The target was a pyridoxamine 5'-phosphate oxidase putative domain-containing protein from Chloroflexota.

Target sequence: MLNRLRERLTDLLAHQNVCIFSANEPGGASGGGVWAVPVRYHSHGLAVDCLVPRWADASFYLEQNPQVLLIIRSSDGVPLRWLQYRGRAHILPAPDWPELLPKEDAQTPPETRYLAVRIQPTRIDLIDEAKGWGVLESLEF

Starting nanobody binder, numbered sequentially along the chain: DVQLQESGGGLVQAGGSLRLSCAASGSTSSIFAMGWWRQAPGKEREFVARIDNAGSTLLADSVKGRFTISIDSAENTLALQMNRLKPEDTAVYYCFAYQFDEYWGQGTQVTVSS

Predicted starting complex, target first:
Amino acid sequence: MLNRLRERLTDLLAHQNVCIFSANEPGGASGGGVWAVPVRYHSHGLAVDCLVPRWADASFYLEQNPQVLLIIRSSDGVPLRWLQYRGRAHILPAPDWPELLPKEDAQTPPETRYLAVRIQPTRIDLIDEAKGWGVLESLEF
Amino acid sequence: DVQLQESGGGLVQAGGSLRLSCAASGSTSSIFAMGWWRQAPGKEREFVARIDNAGSTLLADSVKGRFTISIDSAENTLALQMNRLKPEDTAVYYCFAYQFDEYWGQGTQVTVSS
């Protein structure tokens, strides 16, 4: 049962490459709202590395609270499959940029444009409409 | 598939002003942020300013108080107002737009003479 869920989650993560990256905004004018940015990610099994633009200024939010939520949708869209991927973020000090940006032009160093943020999952919820309405399949870590 | 075209560069004396423009076309409705980077001769490209789709701005420390970024949403046109220009502002200025990927213009030269 759990091995099949792990395989399905691994497959879904590997077949997508974008997500909505969201983090907690410290109590400011919005009263501790949610900060979010669309990003590209890469998966290794159930772990993911997000490419967060440096101009998004995410390091401040992640240092205050490293808990994040990723929303990852299946590109095929019917039936709807998507993940609520919850985890803890940490900024990679020495990322493997050629692996993360294999198509990147070497003229502009990727470390000047991106933070590489690894997410250690704490809970992944799969919503798969083929499994019936309201069914949520979850993997806890 | 966003196309960006910069304009407004040129030669200006130190202390002067210039206004750069960047017109966006193509799949523009999903642009999350637009902004400017610059590259001086022999140096790496560096961030200058950005504005997101909620109007929130960020400027590099080296240009705060001198540069203002804005967007004309009716024309999908980004502007950079550059005041009190210094010779160290001399660079090629590149417009960028961001969705999940970065899109770049071809650049416009700004030269500040002393």

All structures and effects described here were predicted by computation and assessed at the binding interface, and none was measured.

Step 1 combined Y98F, D101G and E102M in the binder's CDR3, and predicted affinity fell sharply. In the parent, here the starting design, Tyr98 hydrogen-bonded to the backbone of target Pro38, Asp101 formed a salt bridge with target Arg40, and Glu102 engaged target Arg113 and Tyr114. The changes removed the polar groups behind all these contacts, and the variant could not be placed reliably on the target.

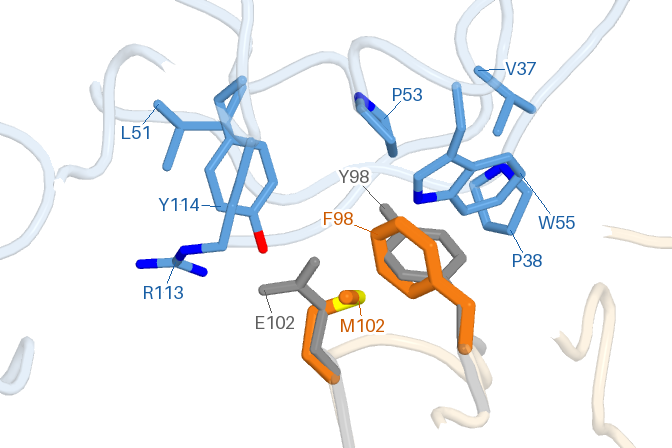
Y98F and E102M overlaid on the parent's pose, with old side chains gray, new ones orange, and target residues including Pro38, Trp55 and Arg113 blue. Each close-up shows one of several predicted models, with close polar atoms joined by dashes; the text follows the consensus of the predictions, so the two can differ.

Step 2, Q99S in CDR3, was expected to reduce affinity. Binder Gln99 only grazed target Pro38, and serine kept no consistent contact, although binder Trp37 gained packing against target Thr112. These small differences did not explain the loss.

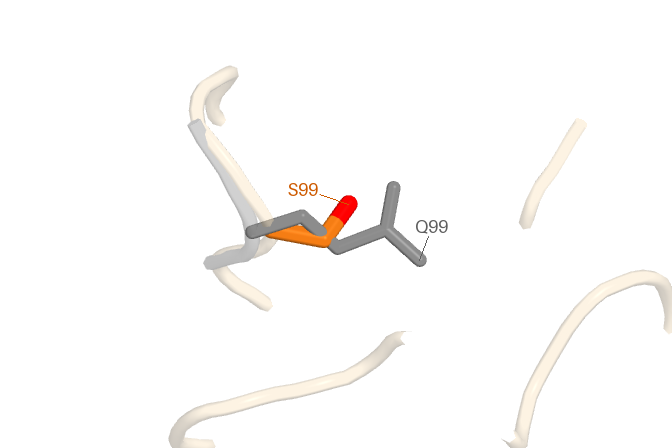
Q99S, with no target residue near enough to be drawn.

In step 3, F32Y, R50L and F100W lowered predicted affinity greatly. The parent's Phe32, in CDR1, and Phe100, in CDR3, covered nonpolar target strand residues around Pro38, while its Arg50, in CDR2, packed against target Trp55 and hydrogen-bonded to that residue's backbone. No dependable complex emerged, so crowding by the larger rings could not be distinguished from loss of the arginine.

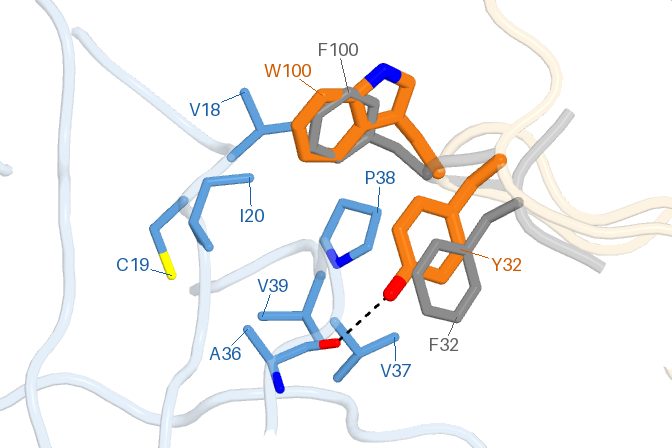
F100W and F32Y near target Val18, Val37, Pro38 and Val39.

Step 4 introduced L58K, Q99E and F100Y, and predicted affinity rose. In CDR2, Lys58 preserved leucine's packing against target Trp55 and added a salt bridge to target Asp57, as suits a long aliphatic chain with a charged tip. Binder Tyr100 still lay against target Val18 and Val39 but met Arg40 in place of Pro38, while binder Glu99 remained peripheral. The salt bridge was a plausible contributor, although no change was isolated. This variant became the parent.

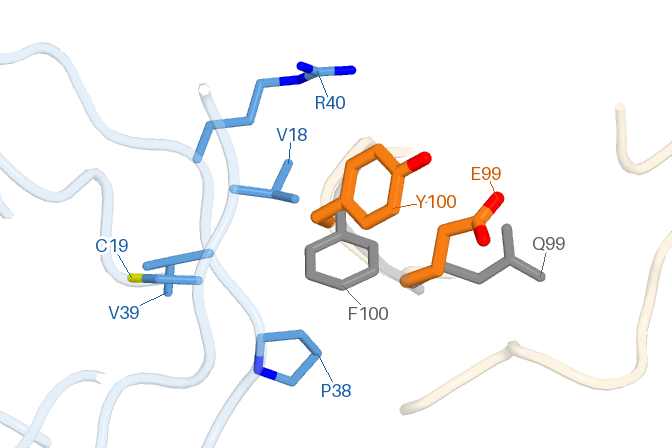
F100Y and Q99E near target Val18, Pro38, Val39 and Arg40.

With F32V in step 5, predicted affinity fell. The binder's Phe32 ring had spanned target Val37, Pro38 and Trp55, whereas valine reached only Pro38. Binder Asp101 also stopped packing against target Arg40. Valine was probably too short to cover this nonpolar patch.

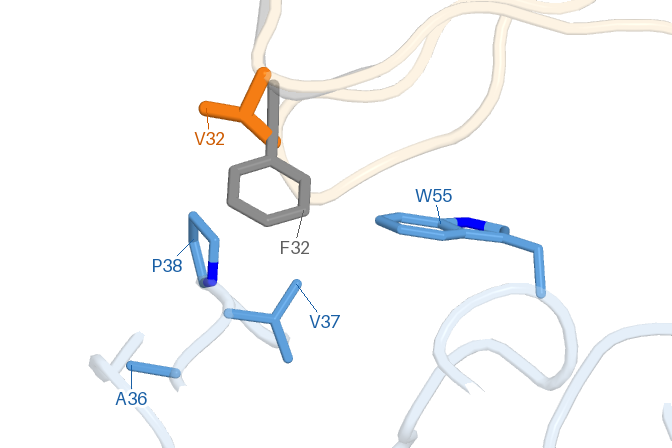
F32V beside target Ala36, Val37, Pro38 and Trp55.

Step 6, comprising K58N, F96M and Y98K, was expected to reduce affinity greatly. All three parent residues had rested against target Trp55, and the variant had no trustworthy bound arrangement. Losing the aromatic rings, placing a charge in nonpolar surroundings and giving up the salt bridge to target Asp57 could each have contributed.

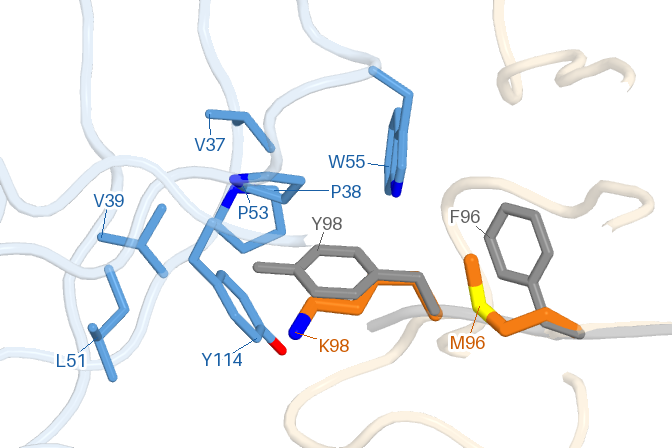
Y98K and F96M overlaid on the parent's pose, near target Pro38, Pro53 and Trp55.

Step 7 made K58S, F96W and Y98L, and predicted affinity dropped steeply. The binding geometry was uncertain. Leucine, although nonpolar, could not reproduce the hydrogen bond from binder Tyr98 to target Pro38. Serine lacked the charge that had paired with target Asp57, and tryptophan may have been too bulky beside target Trp55.

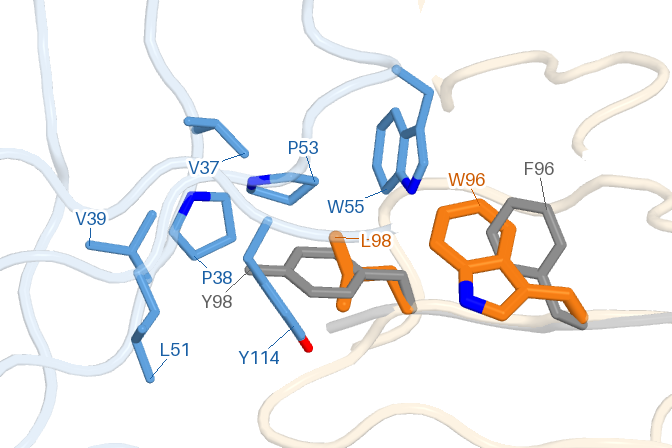
Y98L and F96W overlaid on the parent's pose, near target Pro38, Pro53 and Trp55.

In step 8, E102R caused a large fall in predicted affinity. Binder Glu102 had formed a salt bridge with Arg113, on a target helix, and a hydrogen bond with the neighboring Tyr114. The variant could not be positioned with confidence, but the reversal presumably replaced that attraction with repulsion.

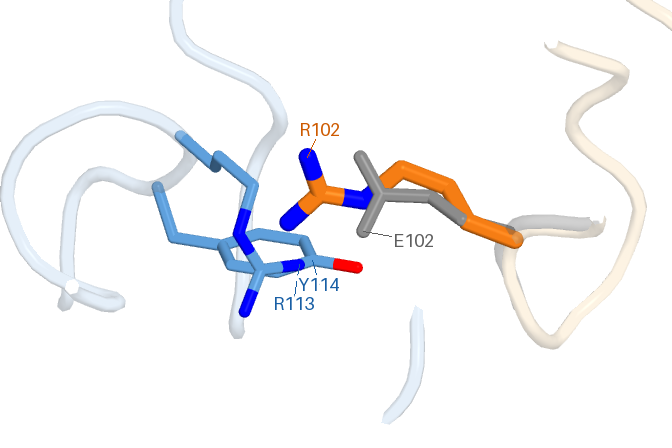
E102R overlaid on the parent's pose, beside target Arg113 and Tyr114.

Step 9, D101R, was expected to enhance affinity. Binder Asp101 had paired with target Arg40. The new arginine still packed against Arg40, despite their like charges, and formed a salt bridge with Glu104 in a target loop. Binder Tyr100 also gained a backbone hydrogen bond to target Arg40. These gains apparently outweighed the repulsion, suggesting that a long side chain can find a partner beyond the nearest charge. The change was carried forward into the parent.

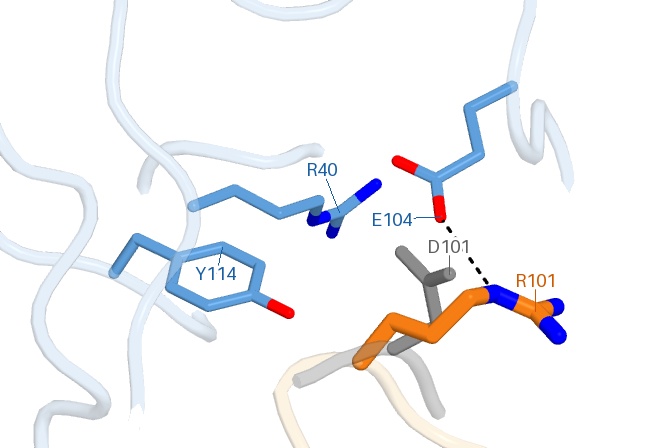
D101R among target Arg40, Glu104 and Tyr114.

After K58L, Y100F and E102D in step 10, predicted affinity declined. Binder Leu58 lost the salt bridge to target Asp57 and only brushed Trp55. Binder Phe100 retained its packing but not the backbone hydrogen bond to target Arg40. The shorter Asp102 maintained the polar contacts with target Arg113 and Tyr114, and binder Trp104 gained contact with Arg113, but this seemingly did not offset the losses.

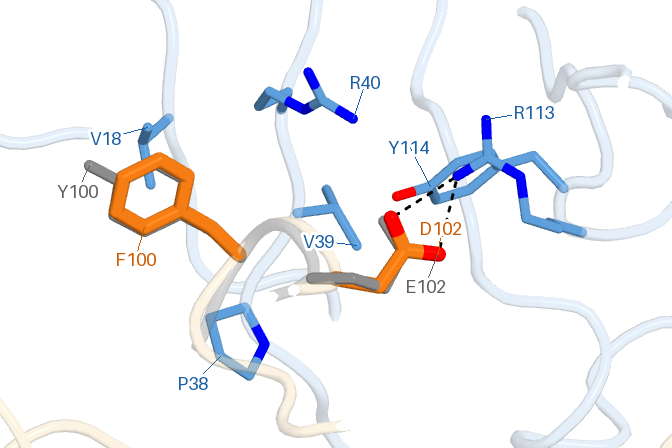
Y100F and E102D near target Val18, Arg40, Arg113 and Tyr114.

Step 11 placed A33L in CDR1, and predicted affinity fell markedly. The methyl group of binder Ala33 had sat against target Trp55. With leucine, no reliable binding mode was found, which suggested that there was little room for a larger side chain.

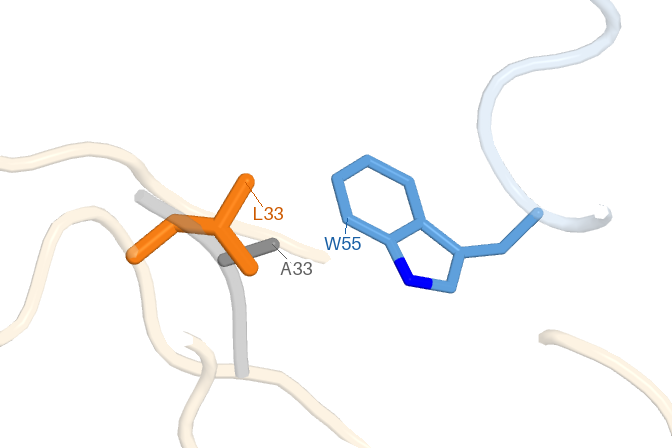
A33L beside target Trp55.

In step 12, R50A, Y100G and E102Q were together expected to reduce affinity severely. They shortened a side chain lying against target Trp55, removed the ring covering target Val18, Pro38, Val39 and Arg40, and neutralized the partner of target Arg113. The modelled complex was too uncertain to show which loss mattered most.

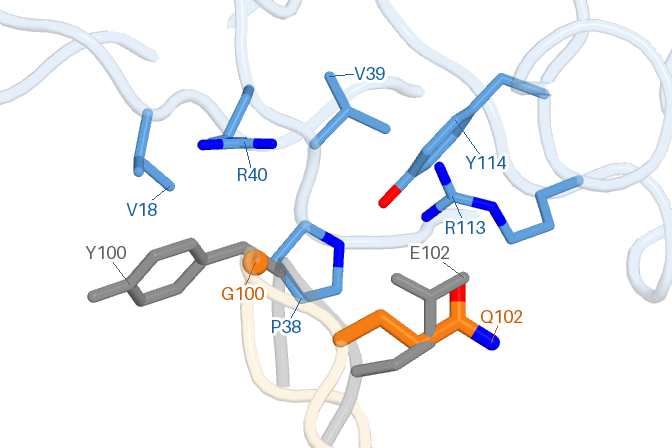
Y100G and E102Q near target Val18, Val39, Arg113 and Tyr114.

Step 13 brought K58P, Y98H and Y100Q, with a steep fall in predicted affinity. Proline could not pair with target Asp57, and smaller polar residues replaced the binder tyrosines that had packed around target Pro38. Lost charge pairing and nonpolar surface were possible causes, although the variant's placement remained unresolved.

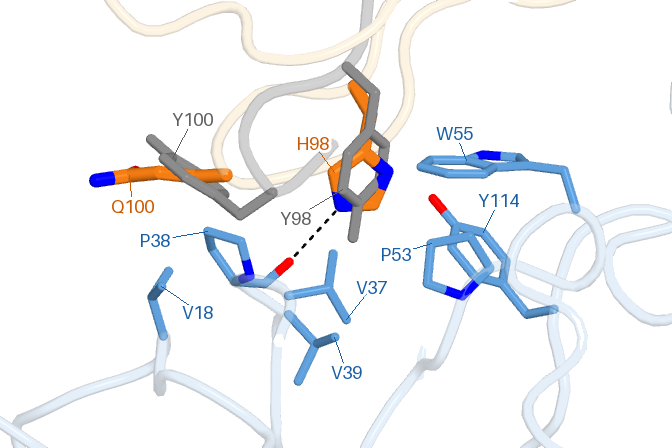
Y98H and Y100Q overlaid on the parent's pose, near target Val18, Pro38 and Trp55.

With R50Y, K58R and Y100H in step 14, predicted affinity fell far below the parent's. Binder Tyr50 still packed against target Trp55, and binder His100 kept the contacts of the tyrosine it replaced. Binder Arg58, however, exchanged lysine's packing and its salt bridge to target Asp57 for a hydrogen bond to the Trp55 backbone, so positive charge alone did not ensure that pairing. Binder Arg101 also lost its packing against target Arg40. The contacts only partly explained so large a fall.

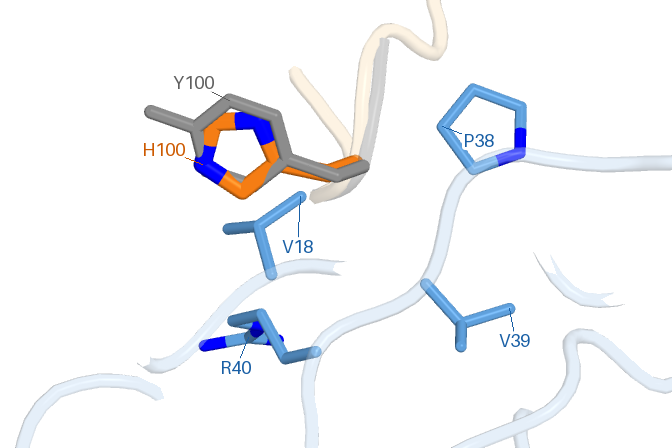
Y100H beside target Val18, Pro38, Val39 and Arg40.

Step 15 combined Y100F, R101D and E102D and was expected to reduce affinity greatly. Binder Phe100 lost contact with target Arg40, and binder Asp101 paired with that arginine instead of target Glu104. Binder Asp102 kept its polar contacts but no longer packed against target Tyr114. Step 10 had shared Y100F and E102D yet cost less, consistent with a benefit from binder Arg101, although the variants also differed at position 58.

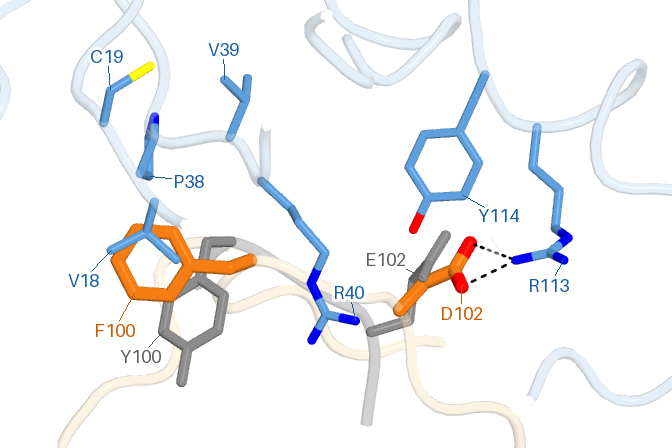
Y100F and E102D among target Pro38, Val39, Arg40, Arg113 and Tyr114.

In step 16, Y98S lowered predicted affinity sharply. Binder Tyr98 had packed against target Pro38, Pro53 and Trp55 while hydrogen-bonding to the Pro38 backbone. Serine retained a hydroxyl but probably lacked the reach and surface for either role, and no credible complex was obtained. This single change suggested that replacing Tyr98 had also contributed to the losses in steps 1, 6, 7 and 13.

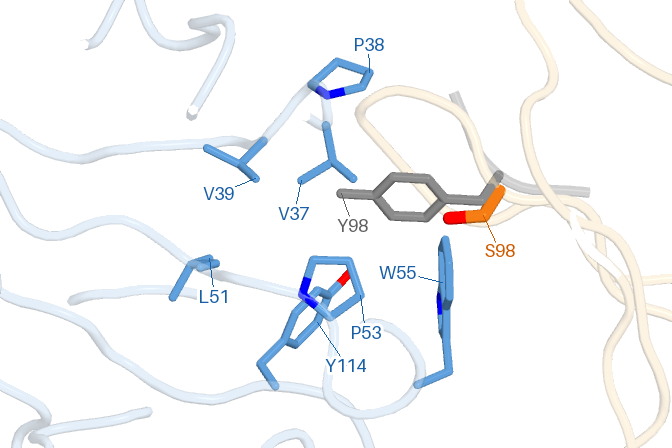
Y98S overlaid on the parent's pose, near target Pro38, Pro53 and Trp55.

The best design came from step 9 and carried L58K, Q99E, F100Y and D101R. Its predicted affinity was far above that of the starting design, and its interface was modelled with moderate confidence.

Final sequence: DVQLQESGGGLVQAGGSLRLSCAASGSTSSIFAMGWWRQAPGKEREFVARIDNAGSTKLADSVKGRFTISIDSAENTLALQMNRLKPEDTAVYYCFAYEYREYWGQGTQVTVSS

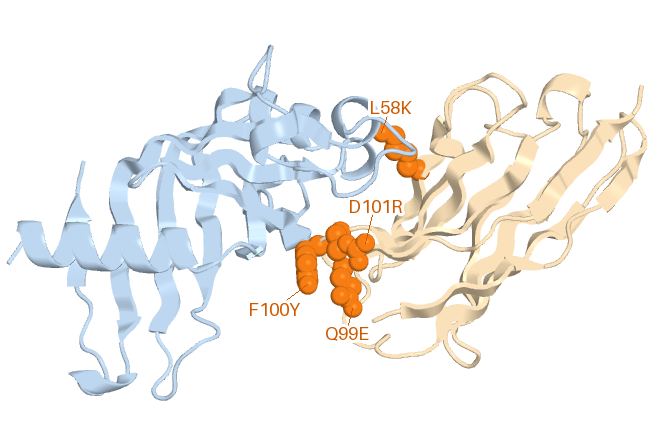
The whole final complex, with the target pale blue, the binder pale orange and side chains differing from the start as orange spheres.

Overall, the predictions favored a binder that surrounded the target's helical Trp55 and covered the nearby strand from Val37 to Arg40. Binder Phe32, Ala33, Phe47, Arg50, Lys58, Phe96 and Tyr98 all met that tryptophan, and single changes supported a broad ring at 32, a small side chain at 33 and tyrosine at 98. Around this core, the models preferred binder Arg101 paired with target Glu104 and binder Glu102 engaging target Arg113 and Tyr114. They also favored lysine at 58, facing target Asp57, and tyrosine at 100, over the strand, though only on evidence from combined changes. The predictions argued against shrinking the binder's rings at 32 or 98, adding bulk at 33, using serine at 99 or placing a positive charge at 102.